The target is an OmpA family protein from an unclassified Synechococcus, possibly a single domain of it.

Target sequence: MPLFGSSGCCRSSSSKVRVYGILFAYDSDQIEAAAEPTLAEIAKLMRERTNLSILVVGHTDATGSFDYNLGLSRRRAEAVVNRLVQLGIEQRRLYPVGVGFSAPVASNTTEEGRAKNRRVELVDLAGGRIP

Starting binder sequence: SKEIEKKIKELLKKEMLEEARKEVANDPEKAKKLKLNFFSEQPYDPKLNIMVLAAVFDFDGNRYLVVGIYENGEITVVIKKVLPPQ

Predicted structure:
Amino acid sequence: MPLFGSSGCCRSSSSKVRVYGILFAYDSDQIEAAAEPTLAEIAKLMRERTNLSILVVGHTDATGSFDYNLGLSRRRAEAVVNRLVQLGIEQRRLYPVGVGFSAPVASNTTEEGRAKNRRVELVDLAGGRIP
Amino acid sequence: SKEIEKKIKELLKKEMLEEARKEVANDPEKAKKLKLNFFSEQPYDPKLNIMVLAAVFDFDGNRYLVVGIYENGEITVVIKKVLPPQ
């Protein structure tokens, strides 16, 4: 499996990057009960694959300022990291980052789309470099 | 120190841009003009020797998220094509 650090994680030539999503309520950085099975699955995978690191990317909808949403998205990412740490995953294998509303997956002009954008994505680094 | 942090940030941004250009190298002249829009500049943590930067760029109707991780002298760049909003 090629390493994505030099060529990017979205290439499809010889490997796939798994992405998990965890939804959040409006203006909230609290992990909801519906997300717990997904987090448990990720933690189990990480325990089985000891070289696996995860990029944890927080997102928001486009309601409010970009600076506020950078903060909120980072707090969402950190909440997911903290929960995975509580499930036994070493913090150094988890890389939180907030991107505000810069990378939407749905329209921000409808509530249905905004709900899909209020999310944290967990991106498999495919053997990322952890010294 | 602030000088070390500045050098690490400059190096990481440079590597993120280089990897982004490789991602879209089908048109070398457009790739040369590519510019990343950085929006997540976290302070360097000297205890962990880590820095994480995030940026986006648009190319040929697609948006790409670029995340750079510097940790203990090693750089990892992750690029993900994201779907633009409707």

Every structure and binding outcome here comes from prediction, and none has been measured.

## Design 1: Glu19His

Does Glu19His, at a position in the binder's helix with no stable target contact, weaken or strengthen the association?

It is predicted to do neither, so the starting sequence remains the working design. The binder shifts, bringing His19 against the target's Ser12 and its own Gln42 against target Arg74, but these contacts appear to add little.

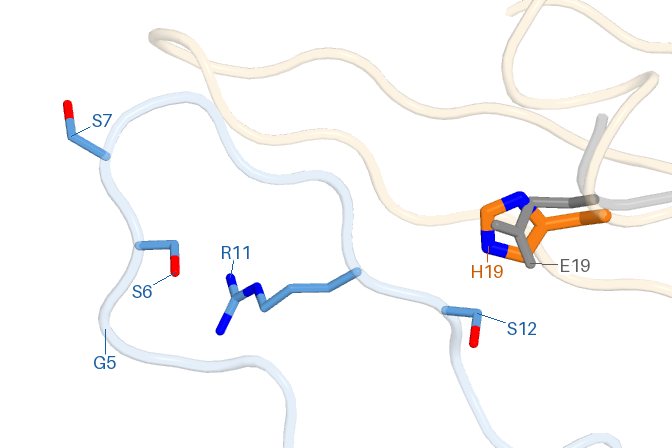
Glu19His, with the old side chain in gray, the new one in orange and target residues, including Arg11 and Ser12, in blue. Here and below, any dashes link polar atoms that lie close in one sampled model; the description keeps to bonds found in a majority of the models.

## Design 2: Phe39Val

Phe39, in the binder's first strand, lies against the target's Phe66, Val99 and Ser102. Should Phe39Val be a priority when choosing binders to make?

Yes, predicted binding rises sharply, and this becomes the working design. Val39 keeps Val99 and Ser102 but leaves Phe66. Binder Val56 now reaches Ser102 too, and binder Glu19 hydrogen-bonds to target Ser12. A compact side chain that favors strands may let the sheet settle more closely.

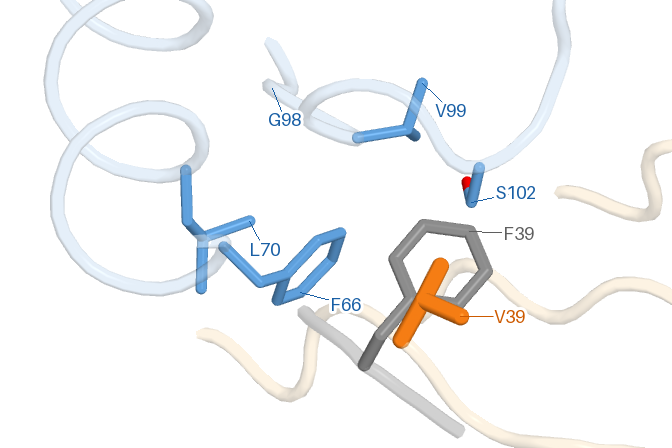
Phe39Val beside the target's Phe66, Val99 and Ser102.

## Design 3: Ala54Gln

Ala54, in the binder's second strand, only grazes the target's Val97 and Val99. Does binding survive Ala54Gln intact?

No, it is predicted to weaken greatly, and alanine stays. Gln54 presses on both valines, while binder Ser40 meets target Leu70 and binder Glu19 loses target Ser12. The likely cost is forcing a long, polar side chain into a tight, nonpolar space.

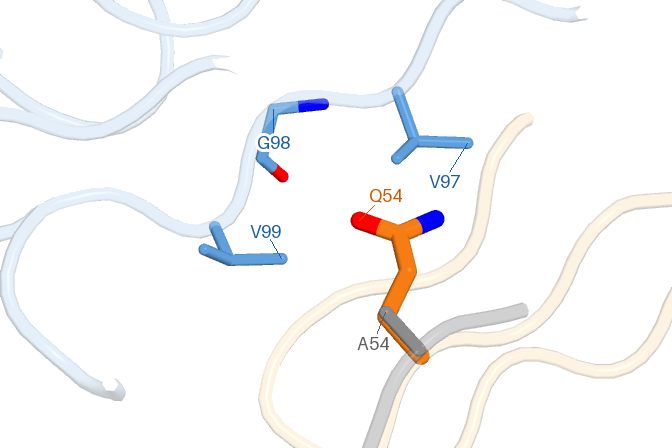
Ala54Gln with the target's Val97, Gly98 and Val99.

## Design 4: Val77Lys

The binder's Val77, in the fourth strand, brushes the target's Ser12 and Ser13. If we make Val77Lys, do we lose affinity?

No, modelled affinity is about the same, and the working design stands. Lys77 finds no lasting partner. The binder repositions: its Leu83 gains target Pro104, while its Glu19 and Lys80 lose target Ser12 and Val19, respectively. Position 77 seems peripheral.

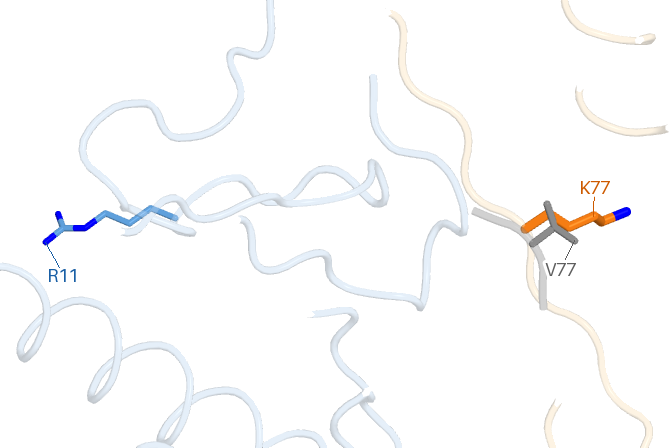
Val77Lys shown with the target's Arg11.

## Design 5: Arg63Ala

Arg63, in the binder's third strand, hydrogen-bonds to the backbone of target Ser102. Does Arg63Ala loosen or tighten the association?

Neither, by prediction, and the mutation is not kept. Ala63 has no consistent target contact. Binder Val39 also loses target Val99, while binder Leu83 gains target Pro104. The arginine's hydrogen bond may be worth little because water can replace it.

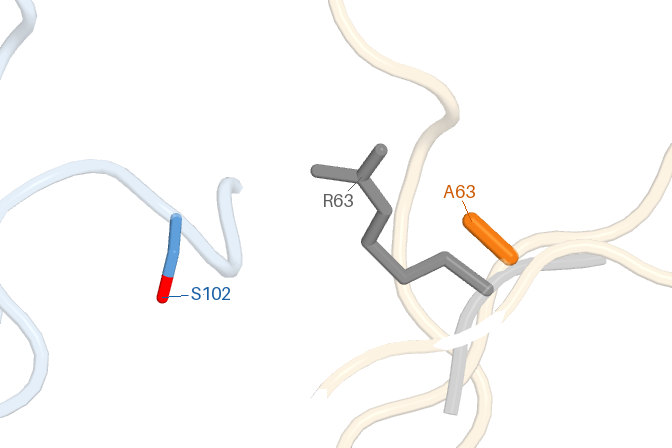
Arg63Ala and the target's Ser102.

## Design 6: Ile69Val

The binder's Ile69, in the third strand, rests on the target's Tyr95. Does Ile69Val deserve priority?

Not particularly: expected binding is essentially unchanged, so isoleucine remains. Val69 still meets Tyr95, and the binder shifts, with its Leu83 touching target Pro104. Valine is one carbon smaller but similarly branched, which apparently suffices against the ring.

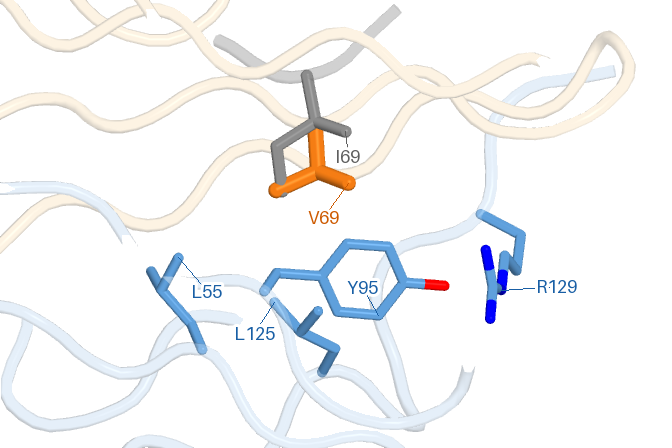
Ile69Val with the target's Leu55, Tyr95 and Leu125.

## Design 7: Thr76Gln

Thr76, in the binder's fourth strand, makes glancing contact with the target's Arg11 and Arg129. Does binding come through Thr76Gln intact?

Yes, it is predicted to hold about level, leaving the working design as it is. Gln76 lies along Arg129, and binder Ile69 reaches target Leu125. Contact with a probably mobile arginine near the chain's end may offer little.

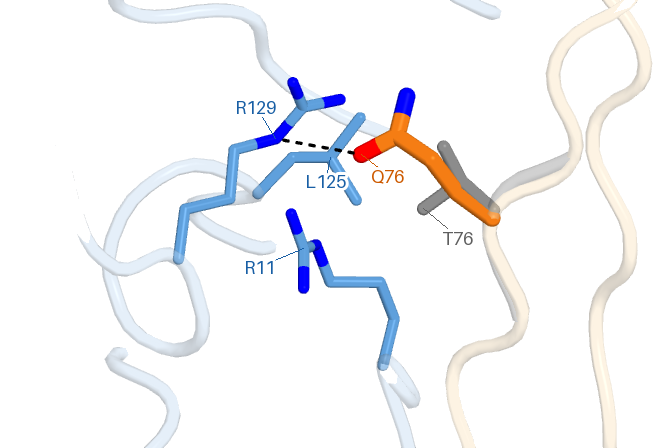
Thr76Gln with the target's Arg11, Leu125 and Arg129.

## Design 8: Val67Trp

The binder's Val67, in the third strand, sits against the target's Leu55. Does Val67Trp cost affinity?

Yes, computed affinity falls, and valine is retained. Trp67 reaches both Leu55 and target Val57, but the binder moves. Its Ile75 and Thr76 engage the target's tail at Gly128 to Ile130, while its Val52 loses target Val97 and its Glu19 loses target Ser12. The bulky ring probably disturbs the fit of the central sheet.

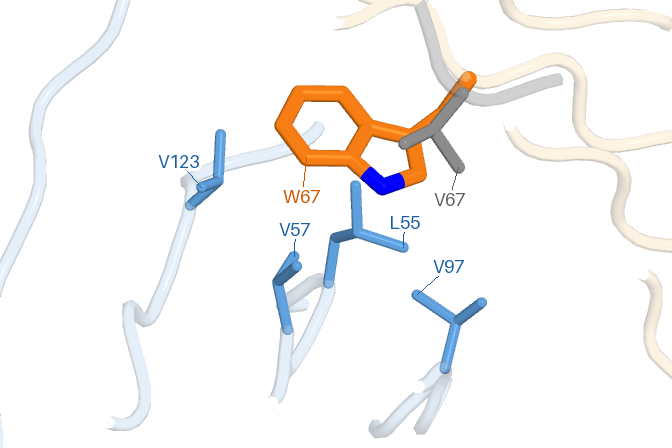
Val67Trp among the target's Leu55, Val57, Val97 and Val123.

## Design 9: Ile69Phe

Does Ile69Phe, replacing the binder's third-strand isoleucine that touches target Tyr95, weaken or strengthen the association?

It weakens the predicted association and is dropped. Phe69 keeps Tyr95 and adds target Leu125. Binder Leu83 gains target Pro104, and binder Lys80 loses target Val19. Since valine is tolerated here, the site seems to suit a branched aliphatic group better than a larger, rigid ring.

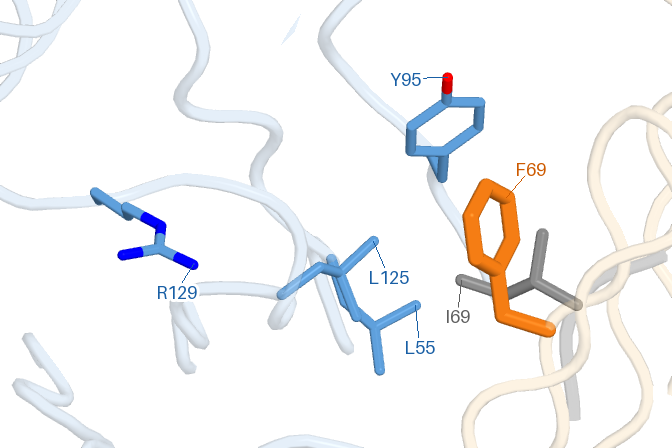
Ile69Phe beside the target's Leu55, Tyr95 and Leu125.

## Design 10: Glu71Trp

Glu71, in the binder's third strand, leans on target Tyr95, hydrogen-bonds to it and forms a salt bridge with target Arg129. Should we prioritize Glu71Trp?

No, predicted binding falls steeply, and the mutation is set aside. Trp71 only skims Tyr95, both polar interactions vanish, and binder Lys80 loses target Val19. Removing the carboxylate that served both tyrosine and arginine is the likeliest cause.

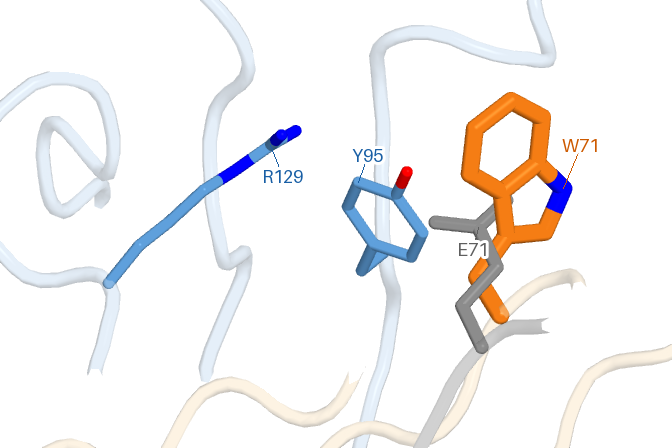
Glu71Trp with the target's Tyr95 and Arg129.

## Design 11: Ala54Thr

Does binding survive Ala54Thr intact, given that this second-strand alanine of the binder lightly touches target Val97 and Val99?

No, modelled binding weakens, so alanine stays. Thr54 settles against Val99, and binder Ile69 and Thr76 gain target Leu125 and Arg129, respectively. Threonine does less harm than the longer glutamine, consistent with limited room, though the polarity of both could also matter.

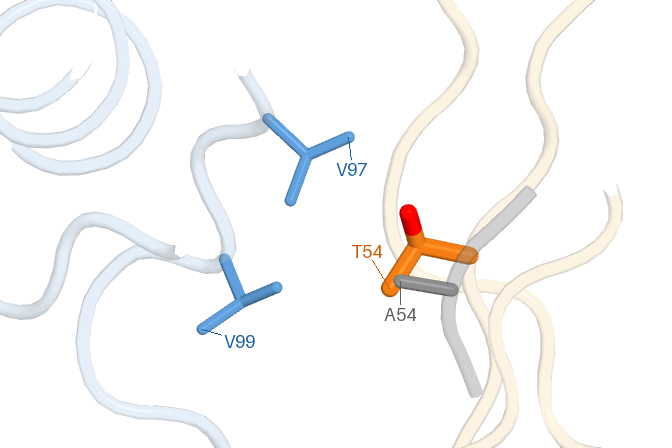
Ala54Thr beside the target's Val97 and Val99.

## Design 12: Val39Gln

The binder's Val39 contacts target Val99 and Ser102 from the first strand. If we make Val39Gln, do we lose affinity?

Yes, affinity is predicted to fall, and valine remains. Gln39 keeps Ser102 but trades Val99 for target Phe66. Both phenylalanine and glutamine reach Phe66 and fare worse than valine, suggesting that a compact nonpolar fit matters more than reach.

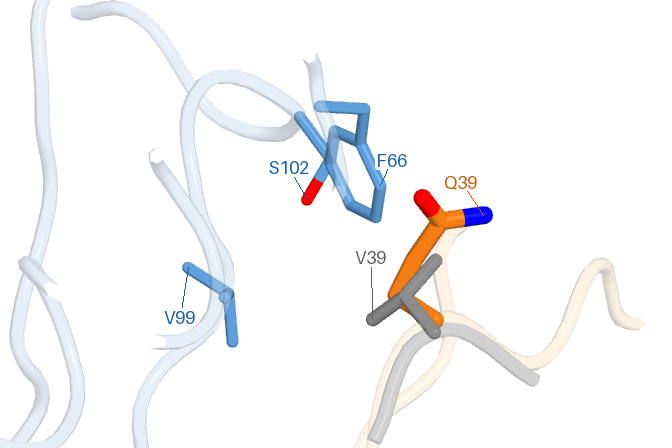
Val39Gln with the target's Phe66, Val99 and Ser102.

## Design 13: Glu15Phe

Glu15, in the binder's helix, lies against the target's Cys10. Does Glu15Phe make the association weaker or stronger?

Neither is predicted, and the working design is unchanged. Phe15 has no persistent target contact. Binder Glu19 loses its hydrogen bond to target Ser12, while binder Leu83 gains target Pro104. The helix's contacts with this serine-rich, probably flexible segment appear dispensable.

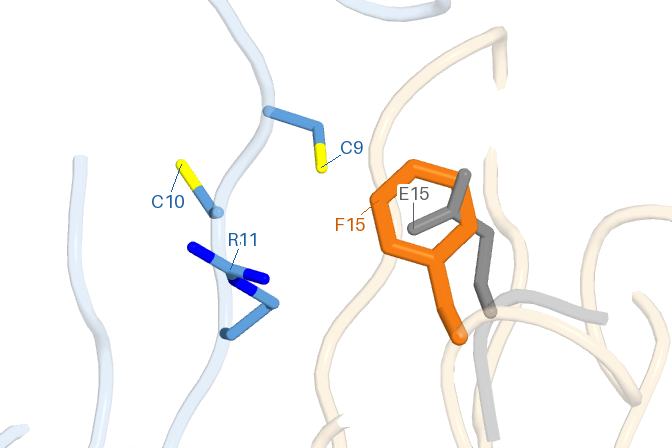
Glu15Phe with the target's Cys9, Cys10 and Arg11.

## Design 14: Glu74Trp

The binder's Glu74, in the fourth strand, just reaches the target's Arg129. Is Glu74Trp one to prioritize?

There is no particular reason to: computed binding hardly changes, and it is not adopted. Trp74 rests on target Gly8 and Cys9. Binder Leu11, Glu41 and Ile69 gain target Phe4, Arg74 and Leu125, respectively, while binder Lys80 loses target Val19. The cost of ordering a flexible segment might offset the added contact.

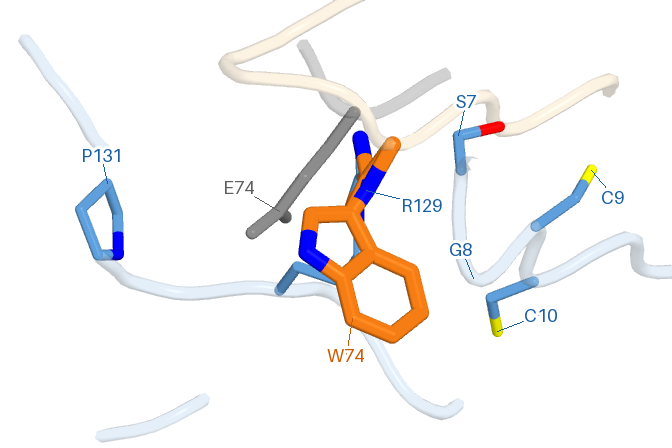
Glu74Trp with the target's Gly8, Cys9 and Arg129.

## Design 15: Ser40Gly

Ser40, in the binder's first strand, hydrogen-bonds to the backbone of target Gly98. Does binding withstand Ser40Gly?

Yes, and it is predicted to improve, so Ser40Gly joins Phe39Val in the working design. Gly40 only brushes target Leu70, Val97 and Gly98. Binder Leu83 gains target Pro104, but that also happens in designs that do not improve. Removing the side chain may ease a close approach, although the contacts do not establish this.

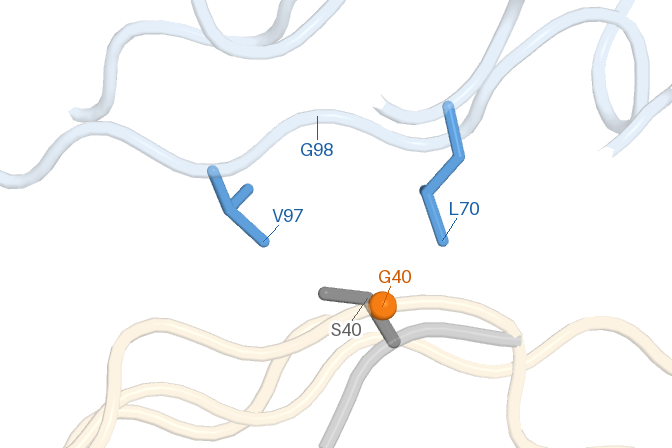
Ser40Gly beside the target's Leu70, Val97 and Gly98.

## Design 16: Arg63Phe

The binder's third-strand Arg63 still hydrogen-bonds to the backbone of target Ser102. Do we give up affinity with Arg63Phe?

No, expected affinity is roughly maintained, and without a gain arginine stays. Phe63 finds no stable contact, while binder Leu48 meets target Arg92. As with alanine, the result suggests that this side chain contributes little.

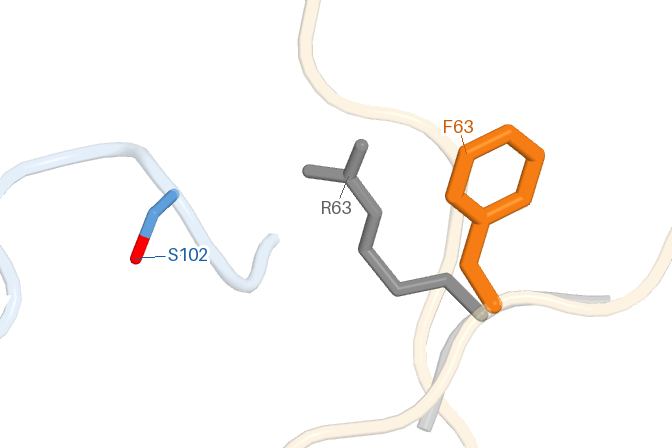
Arg63Phe and the target's Ser102.

## Design 17: Glu41Thr

Glu41, in the binder's first strand, has only faint contact with target Arg74 and Val97. Does Glu41Thr weaken or strengthen the association?

It weakens it in the prediction, so glutamate is kept. Thr41 grazes target Val97 and Gly98, and these slight contacts do not explain the loss. A longer-range attraction between glutamate and Arg74 is one possibility.

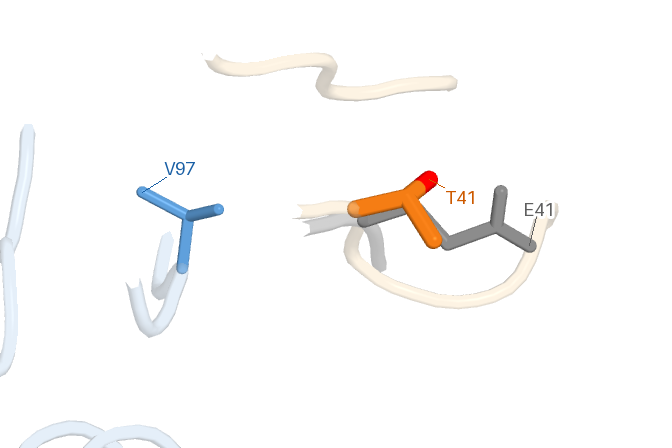
Glu41Thr with the target's Val97.

## Design 18: Gly40His

The binder's first-strand Gly40 sits at the edge of contact with target Leu70, Val97 and Gly98. Should Gly40His take priority?

No, predicted binding falls, and glycine remains. His40 does make firmer contact with Val97. Still, both serine and histidine trail glycine, which suggests that a side chain here hinders the strand's approach.

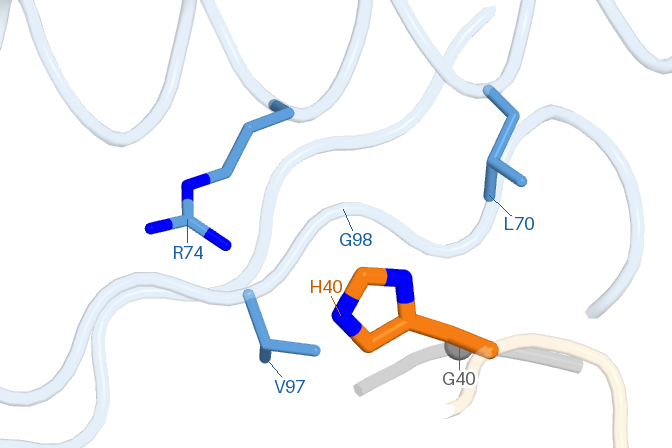
Gly40His among the target's Leu70, Arg74, Val97 and Gly98.

## Design 19: Glu71Asp

In the working design, the binder's third-strand Glu71 touches and hydrogen-bonds to target Tyr95. Does binding survive Glu71Asp intact?

Yes, and modelled binding improves, so the mutation is carried forward. Asp71 keeps both interactions with Tyr95 and forms salt bridges with target Arg92 and Arg129, while binder Glu19 loses target Cys10. The shorter side chain probably places its charge better between the arginines, which also fits the large predicted loss with uncharged tryptophan.

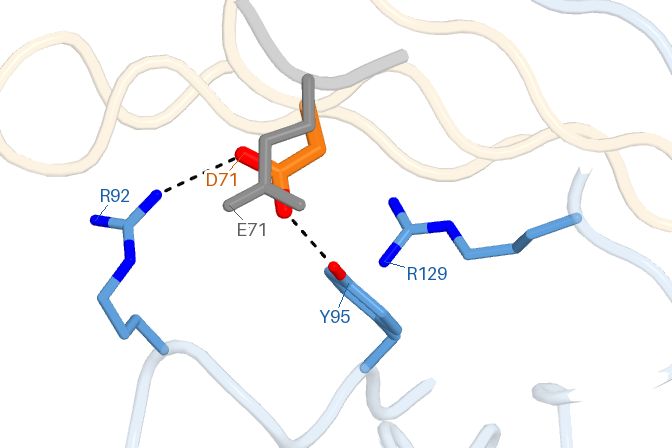
Glu71Asp with the target's Arg92, Tyr95 and Arg129.

## Which design is best overall?

Phe39Val+Ser40Gly+Glu71Asp is the best, with far better predicted binding than the start and a confidently modelled interface.

Final binder sequence: SKEIEKKIKELLKKEMLEEARKEVANDPEKAKKLKLNFVGEQPYDPKLNIMVLAAVFDFDGNRYLVVGIYDNGEITVVIKKVLPPQ

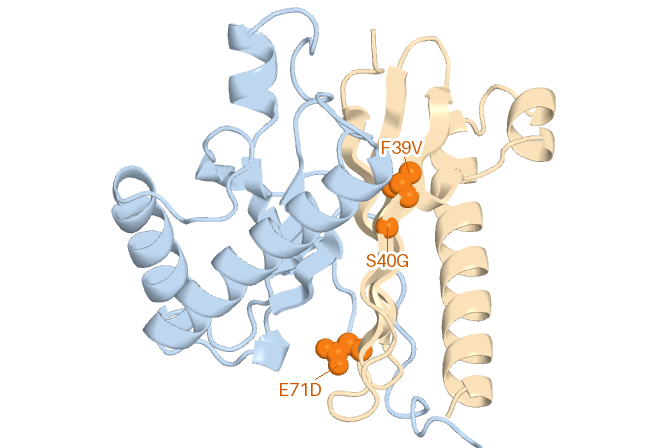
The final complex, with the target in pale blue, the binder in pale orange and the side chains that differ from the start as orange spheres.

## What does this target want from a binder?

The predictions favor a closely fitting sheet of modest nonpolar side chains. Binder Val39, Val52 and Val56 cover the target's Val97, Val99 and Ser102, while binder Ile50, Val67, Ile69 and Val78 cover the patch around target Leu55 and Tyr95. Among the binder residues tried, the favored ones are valine at 39 and 67, glycine at 40, alanine at 54, and isoleucine or valine at 69.

Beside that core, the predictions favor an acid at binder position 71, preferably aspartate, facing target Arg92, Tyr95 and Arg129. They also prefer glutamate to threonine at binder position 41. Binder Lys80 pairs with target Glu121, and binder Leu83 makes a backbone hydrogen bond with target Pro104, though neither position is tested by mutation.

The substitutions tried at binder positions 15, 19, 63, 74, 76 and 77 make little predicted difference. The changes to avoid are extra bulk at 39, 40, 54, 67 or 69, which lowers predicted binding even when it adds contacts, and a large uncharged residue in place of the acid at 71.